# Reading a minibinder's interface with morphogenetic protein

The target is morphogenetic protein, possibly a single domain of it: MSQVKERPILFSAPMVRAILSGQKTVTRRVLKVQPHIDASGNFCVGGANYGQDIYGKPVTNHFVSSDCPYGQPGDRLWVREAWQADAQVNEVAPRELSHGEPIRYPADGASRRTGCSMITPGKTRPSIHMPRWASRILLEITAVRVERLQEISRSDIRAEGLECPPELASDDVSPNYRDWYPAAWWELWESINGADSWNSNPWVWVVEFKRVKT

The starting design is a 92-residue minibinder: MSEKEKELLKAFKENAEELVLELDDPYVRGVVNKNTEEGKEVREELMELLWDFLSSANKLYKYLEEHNPEMIPEVDEIYEKVKLKFHEVMTQ

The predicted pose of the binder on its target:
């Protein structure tokens, strides 16, 4: 019998709050190996040619179904975020913590319900060290695809959790992909990885999800 | 200051602090520049935090340029420090 896979995914505190409020239902993540469209209009990745459909549009579905590192519709993502255990265990490594340890989440100040109450919040621990048992947010993937970054719309920006909540928004703000495309990101990426000069329009994984109710 | 400015500044500062926390982590520093699957995963996670930081910075700067340019020097100080630290760690 096949089983639903669970994988970790990291989100910053503002993104965690957007997920908890229900605003954020999608995330975009840059592909490690950038696809391209060849001269004939075919979708190509790392030497593989996935072709085009009868309307001349690049065919991406086989690549998505075989290569998405986050999973497929029905799979789950458990969220890693910055976290705190009790101050008395500040020196205890994450893997050595009791699974009954009370946990506080700086993103919204909530606490994991356990048998013990936290006396004093400890040091903030990096999200990369959060074990599965300390994670409070489970997501179910509802759709996956690949898109060019510049195809993001205003409603997609909101679903990314990148726009202010509606009660704080102004009608005179009209965000688009340029407001959310940090050009400095590519500059740093290329300086570190030695990649070719990428244009401002990379391919991204688009992962749609919903919270799993508990 | 306006509630929108407060929210943008909060997100910017939180993203800065979280990225610095990861960059200062001894495990991260020990593996980030290695040509291993572990190093690649850590680099990918750091790039996602960098994305959030830079995105919140861009949004904050756009707002401040229009509504409160006097705040920009304070934001510049944080912004440049975090970018320099990121580069130092990723190229050590």
């Amino acid at each position: 019998m096949s089983q639903v896979k669970e994988r970790p995914i990291l989100f910053s505190a503002p993104m965690v709050r957007a997920i908890l409020s229900g605003q954020k239902t999608v995330t975009r993540r840059v592909l490690k190996v950038q696809p391209h469209i060849d001269a004939s209009g075919n979708f190509c990745v790392g030497g593989a040619n996935y072709g085009q459909d009868i309307y001349g549009k690049p065919v991406t579905n086989h690549f998505v179904s075989s290569d998405c590192p986050y999973g497929q519709p029905g799979d789950r993502l458990w969220v890693r975020e910055a976290w705190q255990a009790d101050a008395q265990v500040n020196e205890v490594a994450p893997r050595e913590l009791s699974h009954g340890e009370p946990i506080r989440y700086p993103a919204d100040g909530a606490s994991r319900r356990t048998g013990c109450s936290m006396i004093t919040p400890g040091k903030t621990r990096p999200s990369i060290h959060m074990p599965r048992w300390a994670s409070r947010i489970l997501l179910e993937i509802t759709a996956v695809r690949v898109e060019r970054l510049q195809e993001i719309s205003r409603s997609d920006i909101r679903a990314e959790g990148l726009e202010c909540p509606p009660e704080l928004a102004s009608d005179d703000v009209s965000p688009n992909y340029r407001d959310w495309y940090p050009a400095a990101w590519w500059e740093l990426w290329e300086s570190i990885n030695g990649a070719d000069s990428w244009n401002s329009n990379p391919w991204v994984w688009v992962v749609e999800f919903k919270r799993v109710k508990t | 200051m306006s509630e929108k400015e407060k929210e943008l500044l909060k997100a910017f500062k939180e993203n800065a602090e979280e990225l610095v926390l990861e960059l200062d982590d001894p495990y991260v520093r020990g593996v980030v520049n290695k040509n291993t699957e572990e190093g690649k995963e850590v680099r990918e996670e750091l790039m996602e935090l960098l994305w959030d930081f830079l995105s919140s910075a861009n949004k904050l700067y756009k707002y401040l340029e229009e509504h409160n340019p006097e705040m920009i020097p304070e934001v510049d100080e944080i912004y440049e420090k975090v970018k320099l630290k990121f580069h130092e760690v990723m190229t050590q």

In the starting model, binder helix 1 lies along target S12 to R17 and reaches target T124 to I128. Helix 3 passes the target's basic R29, K32 and R80, then a largely nonpolar patch around Y181, W185 and W189. Helix 4 meets target I192.

All structures and outcomes here are computed rather than measured, with each effect obtained by comparing predicted interfaces. Each candidate is built on the baseline, the best design so far, and judged against it. Substitutions always refer to the binder.

## Helix 3 and the aromatic patch

What does W51Y do in helix 3? It is computed to be unfavorable. Binder W51 rests against target Y181, P182 and W185, whereas tyrosine meets target V30 in a shifted pose. Binder M47 and L54 also lose contacts with this patch, suggesting that the larger indole ring helps seat the helix.

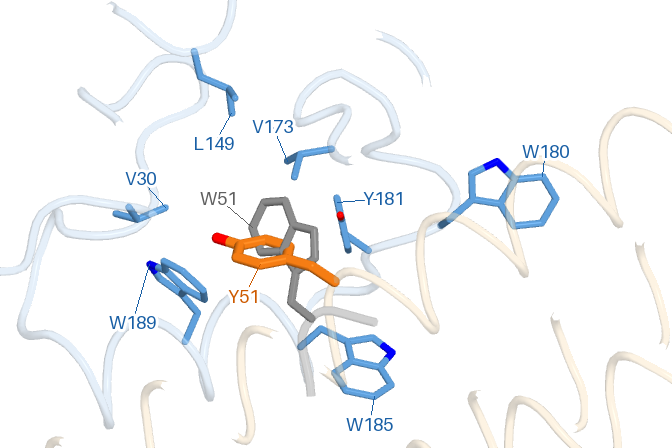
W51Y near target V30, Y181 and W185, with the old side chain gray, the new one orange and target residues blue. Throughout, dashed lines are the polar contacts of just the one model drawn; only those that persist from model to model count as bonds in the text.

How does E14W+D52N+K59F fare? It is predicted to be severely damaging, and no reliable pose emerges. Binder E14 had formed a salt bridge with target R17, D52 had hydrogen-bonded to target S12, and K59 had only grazed the target. Losing the acids may matter, but the three effects cannot be separated.

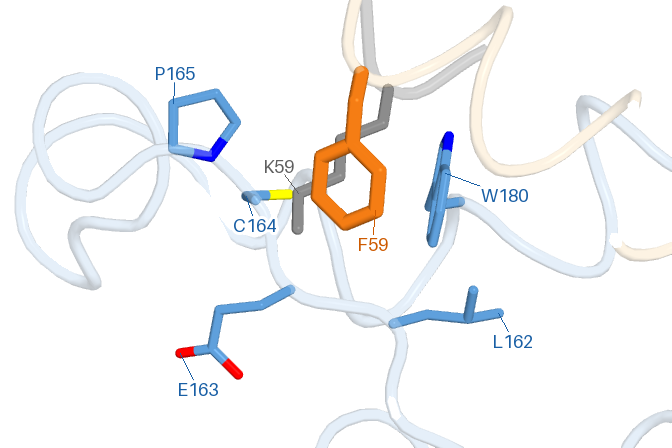
K59F beside target L162, E163 and W180.

What follows from E48K+L54N+Y79R? The computed effect is strongly unfavorable, with the binder's placement uncertain. E48K puts a positive charge where glutamate paired with target R29, and L54N makes a contact with target P182, A184 and W185 polar. Either could hurt, as could arginine at the previously peripheral position 79.

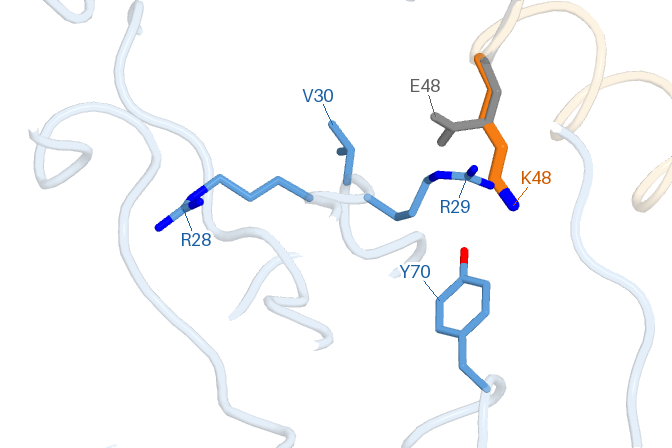
E48K, overlaid on the earlier pose, near target R28, R29 and V30.

## The charged borders of the site

Does K10R in helix 1 make a difference? It is predicted to be advantageous and becomes the baseline. Both side chains sit near the like-charged target R17, but arginine also packs against it, and binder E18 gains contact with target A82. Flat guanidinium groups can stack despite their charge, which may explain the gain.

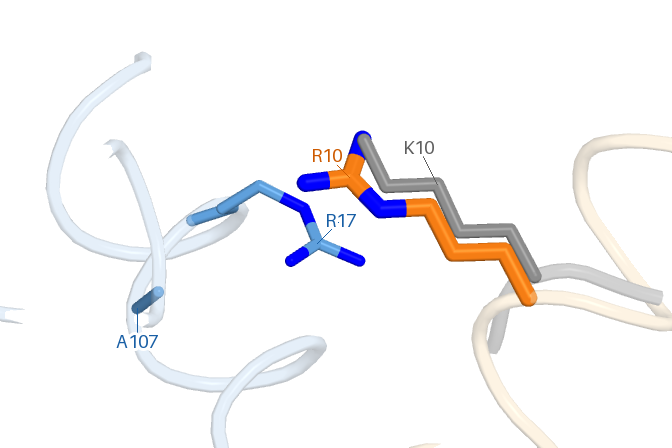
K10R with target R17 and A107.

What happens with E45K+M47K+L54Q? This candidate is computed to be very unfavorable and has no dependable pose. Binder E45 had bridged to target R80, while M47 and L54 covered target W185 and its neighbors. Charge repulsion and polar groups on a hydrophobic surface are both plausible costs.

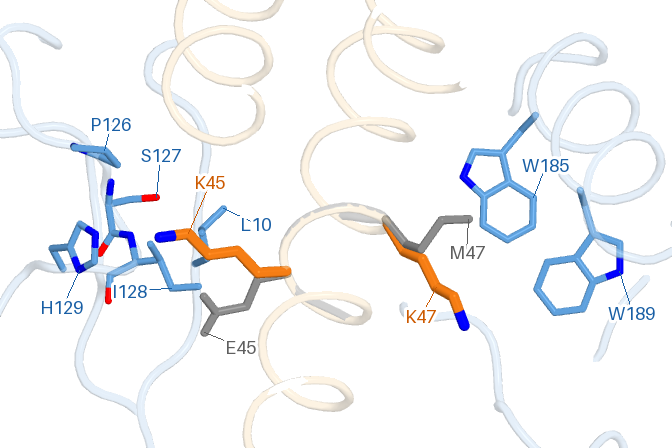
E45K and M47K, overlaid on the earlier pose, near target L10, I128, W185 and W189.

How does A11F+V42R+K59R compare? The prediction is heavily damaging. Binder F11 adds target M15 to its P14 contact, and R59 trades target W180 for a hydrogen bond to the E163 backbone. Binder R42 still touches target I128 but brings its charge near target R80. That repulsion, with packing lost at binder E18, D52 and L54, may outweigh the additions.

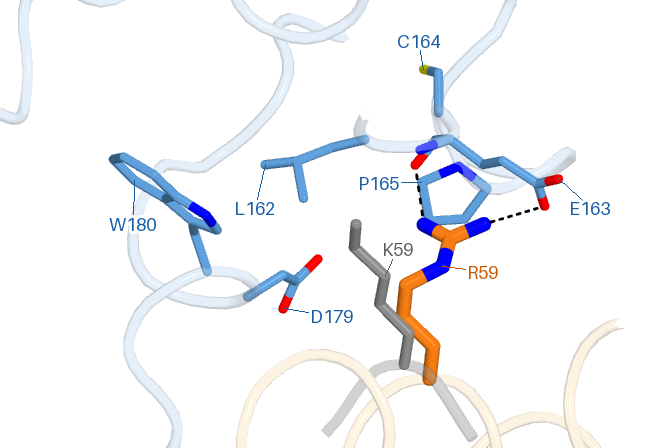
K59R near target E163, D179 and W180.

What is the effect of L21E+E44K+E48K? It is computed to be highly unfavorable, leaving the pose unresolved. Binder E44 and E48 had paired with target K32 and R29, which lysines would be expected to repel. L21E also puts a charge where leucine lay against target T124, R125 and P126.

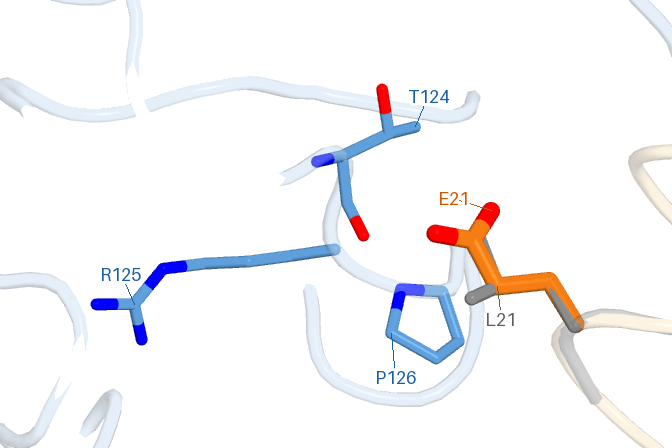
L21E, overlaid on the earlier pose, beside target T124, R125 and P126.

Where does K4R+A11I+K59R lead? It is computed to be favorable, and all three substitutions are carried forward. Binder R4 reaches target P165 where lysine had no stable partner, I11 keeps the contact with target P14, and R59 leaves target W180 to hydrogen-bond with the E163 backbone. Binder H87 gains contact with target S191, while N15 loses its bond to target S12. K59R has now appeared with opposite outcomes, so its companions matter.

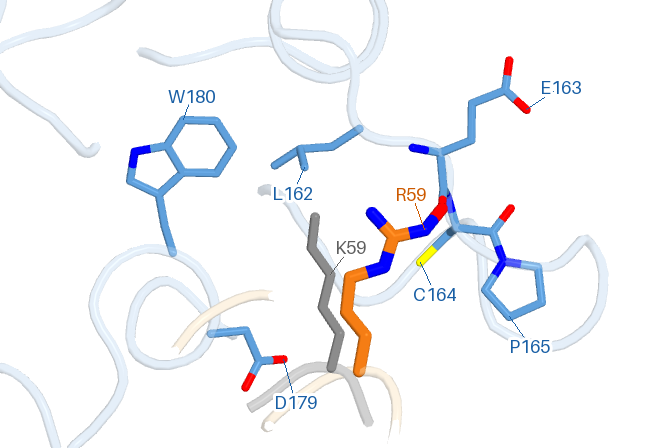
K59R among target E163, P165 and W180.

## Around target L10 and S12, and the flanking loop

What comes of L49F+S55V+Y79F? It is predicted to be very damaging. Binder F49 keeps target L10 but loses S12. Binder V55 and F79 turn marginal contacts into packing, the first with target L162 and W180, the second with W185. However, binder M47 loses target W185 and H87 loses target S191, so the added bulk may disturb the existing fit.

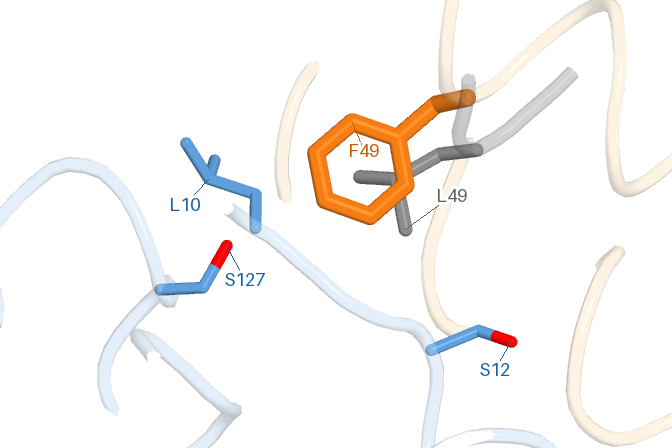
L49F near target L10, S12 and S127.

And N15H alone? The computed result is strongly unfavorable. Histidine retains asparagine's contact with target P14 and adds a hydrogen bond to target S12. These contacts do not explain the loss.

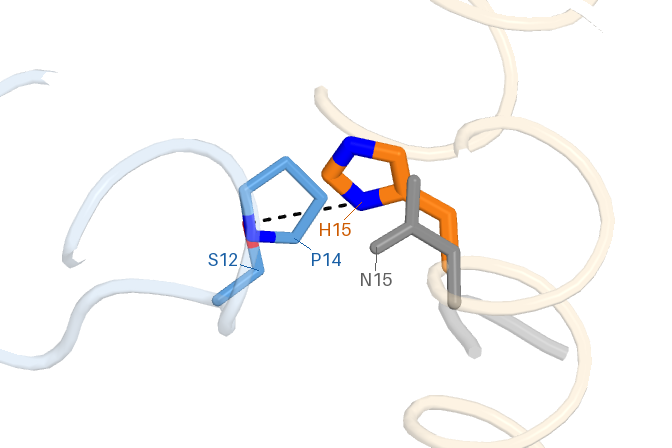
N15H beside target S12 and P14.

How does the design respond to M47L+R59H+T91F? The combination is predicted to be damaging. Binder L47 holds target W185 but no longer reaches W189, H59 gives up the bond to the target E163 backbone, and position 91 moves from target I192 to S191. A new salt bridge from binder R4 to target E163 apparently cannot compensate.

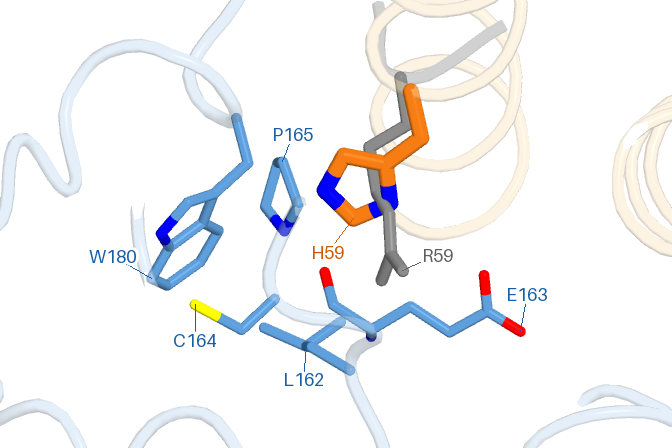
R59H near target E163, P165 and W180.

What does L49Q do by itself? It is computed to be sharply unfavorable. Leucine sits against target L10 and S12, while glutamine merely brushes target S127. Although binder N15 regains its bond to target S12, the result suggests that position 49 needs nonpolar packing that an amide cannot supply.

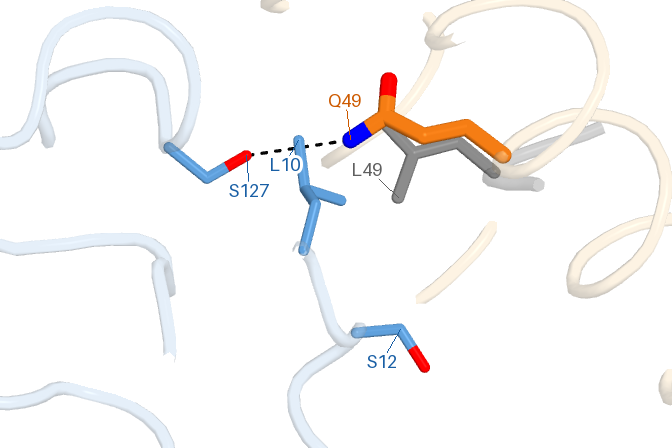
L49Q with target L10, S12 and S127.

## Around target T124 to H129

What about R10D+E18Q+D52T? It is predicted to be tolerated, with essentially no change, and the baseline stays. Binder D10 drifts out of contact with target R17. Binder Q18 keeps glutamate's contacts with target S12 and A13 and adds a hydrogen bond to S127, while binder T52 preserves the bond to target S12. Neutral polar groups seem able to stand in for these two acids, though opposing effects could be cancelling.

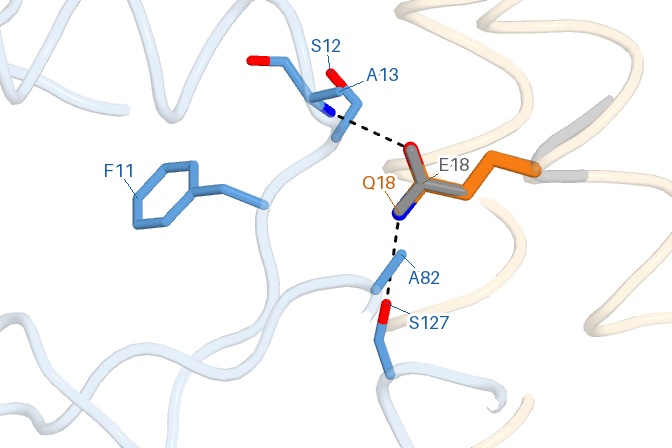
E18Q near target S12, A13 and S127.

How does L21F+Y27R+L49F turn out? The predicted damage is large. Each new side chain keeps its old partners and adds something: F21 touches target R125, R27 hydrogen-bonds to target H129, and F49 reaches target S127. Yet binder E44, M47 and M90 lose packing with target K32, W189 and I192, respectively. Local gains may come at the expense of the wider fit.

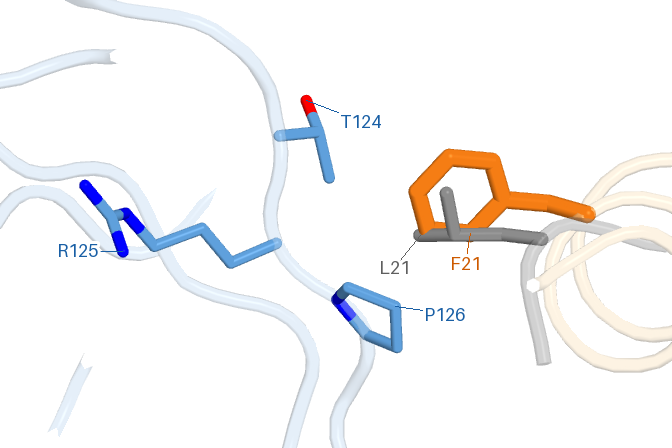
L21F beside target T124, R125 and P126.

What results from E18K+L21K+W51K? It is computed to be deeply unfavorable, and the complex cannot be placed with confidence. Binder E18 had bonded to the target A13 backbone, L21 had covered target T124 and P126, and W51 had nestled against target W180, Y181 and W185. Flexible, charged lysine is probably a poor replacement at the two hydrophobic positions.

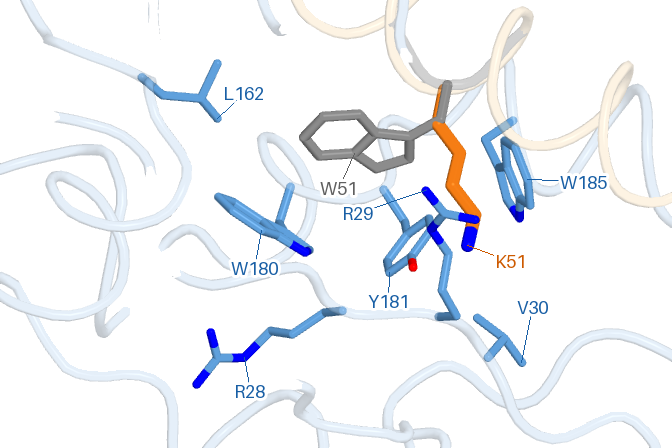
W51K, overlaid on the earlier pose, near target R29, W180, Y181 and W185.

What does E45Y+D52F+M90L bring? It is predicted to be advantageous and becomes the baseline. Binder Y45 gives up target I128 and the R80 salt bridge, keeps L10, and gains F11 and a hydrogen bond to S127. Binder F52 exchanges a bond to target S12 for packing with P14 and M15, while binder L90 retains target I192. The pose shifts, and binder E48 now bonds to target S12, while binder R4, I11 and E14 lose contacts. The rings plausibly suit these nonpolar surfaces, but no single substitution can take the credit.

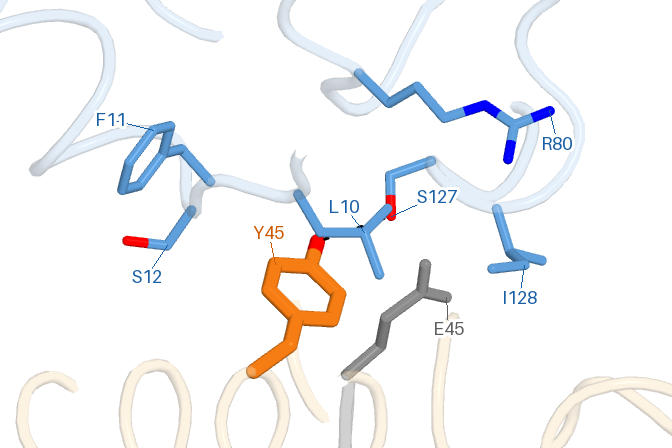
E45Y among target L10, F11, R80 and S127.

How does L21A+Y45E+L90M fare? It is computed to be severely unfavorable, with no trustworthy pose. Alanine removes most of the side chain that covered target T124 and P126, and Y45E removes the ring that met target L10, F11 and S127. Binder E45 and M90 both served in earlier baselines, so suspicion falls on L21A or on a mismatch between the restored residues and binder F52.

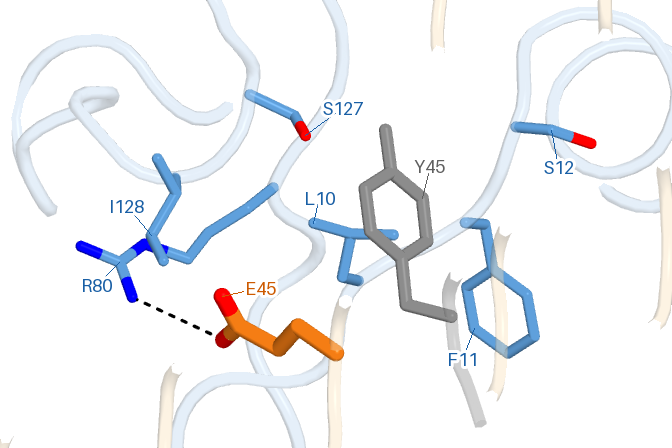
Y45E near target L10, F11, R80 and S127.

## The interface as a whole

The best design carries K4R+K10R+A11I+E45Y+D52F+K59R+M90L. It is computed to be far more favorable than the start, and its interface is predicted with confidence.

Its sequence is: MSEREKELLRIFKENAEELVLELDDPYVRGVVNKNTEEGKEVREYLMELLWFFLSSANRLYKYLEEHNPEMIPEVDEIYEKVKLKFHEVLTQ

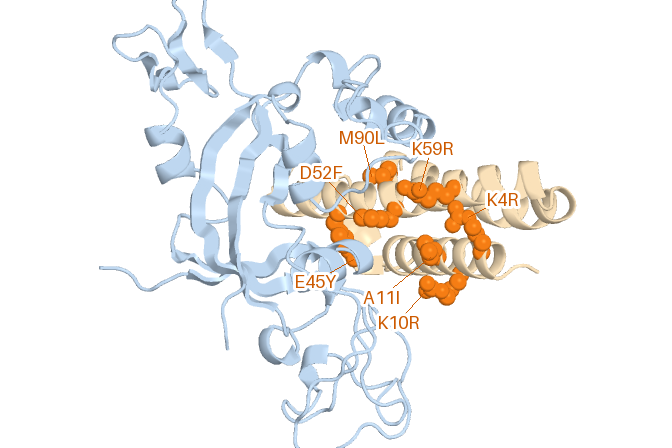
The whole final complex, with the target pale blue, the binder pale orange and side chains that differ from the start as orange spheres.

The predictions favor a hydrophobic face on binder helix 3. Single substitutions support tryptophan at 51, facing target Y181 and W185, and leucine at 49, near target S12. They also favor arginine over lysine at binder position 10 and asparagine over histidine at 15. Evidence from combinations is less direct, but supports binder M47 and L54 around target W185, binder L21 against target P126, and aromatic residues at 45 and 52 alongside leucine at 90.

Around that core, the models favor hydrogen-bonding side chains at binder positions 18, 22, 25 and 48, facing target A13, S127, H129 and S12, respectively. They argue against adding positive charge at binder 42, 44, 45 or 48, near the target's basic residues, and against polar replacements in the hydrophobic contacts. Both candidates with phenylalanine at 49 also fare poorly. An extra contact is no guarantee of a predicted gain, so each is best judged by how the rest of the interface responds.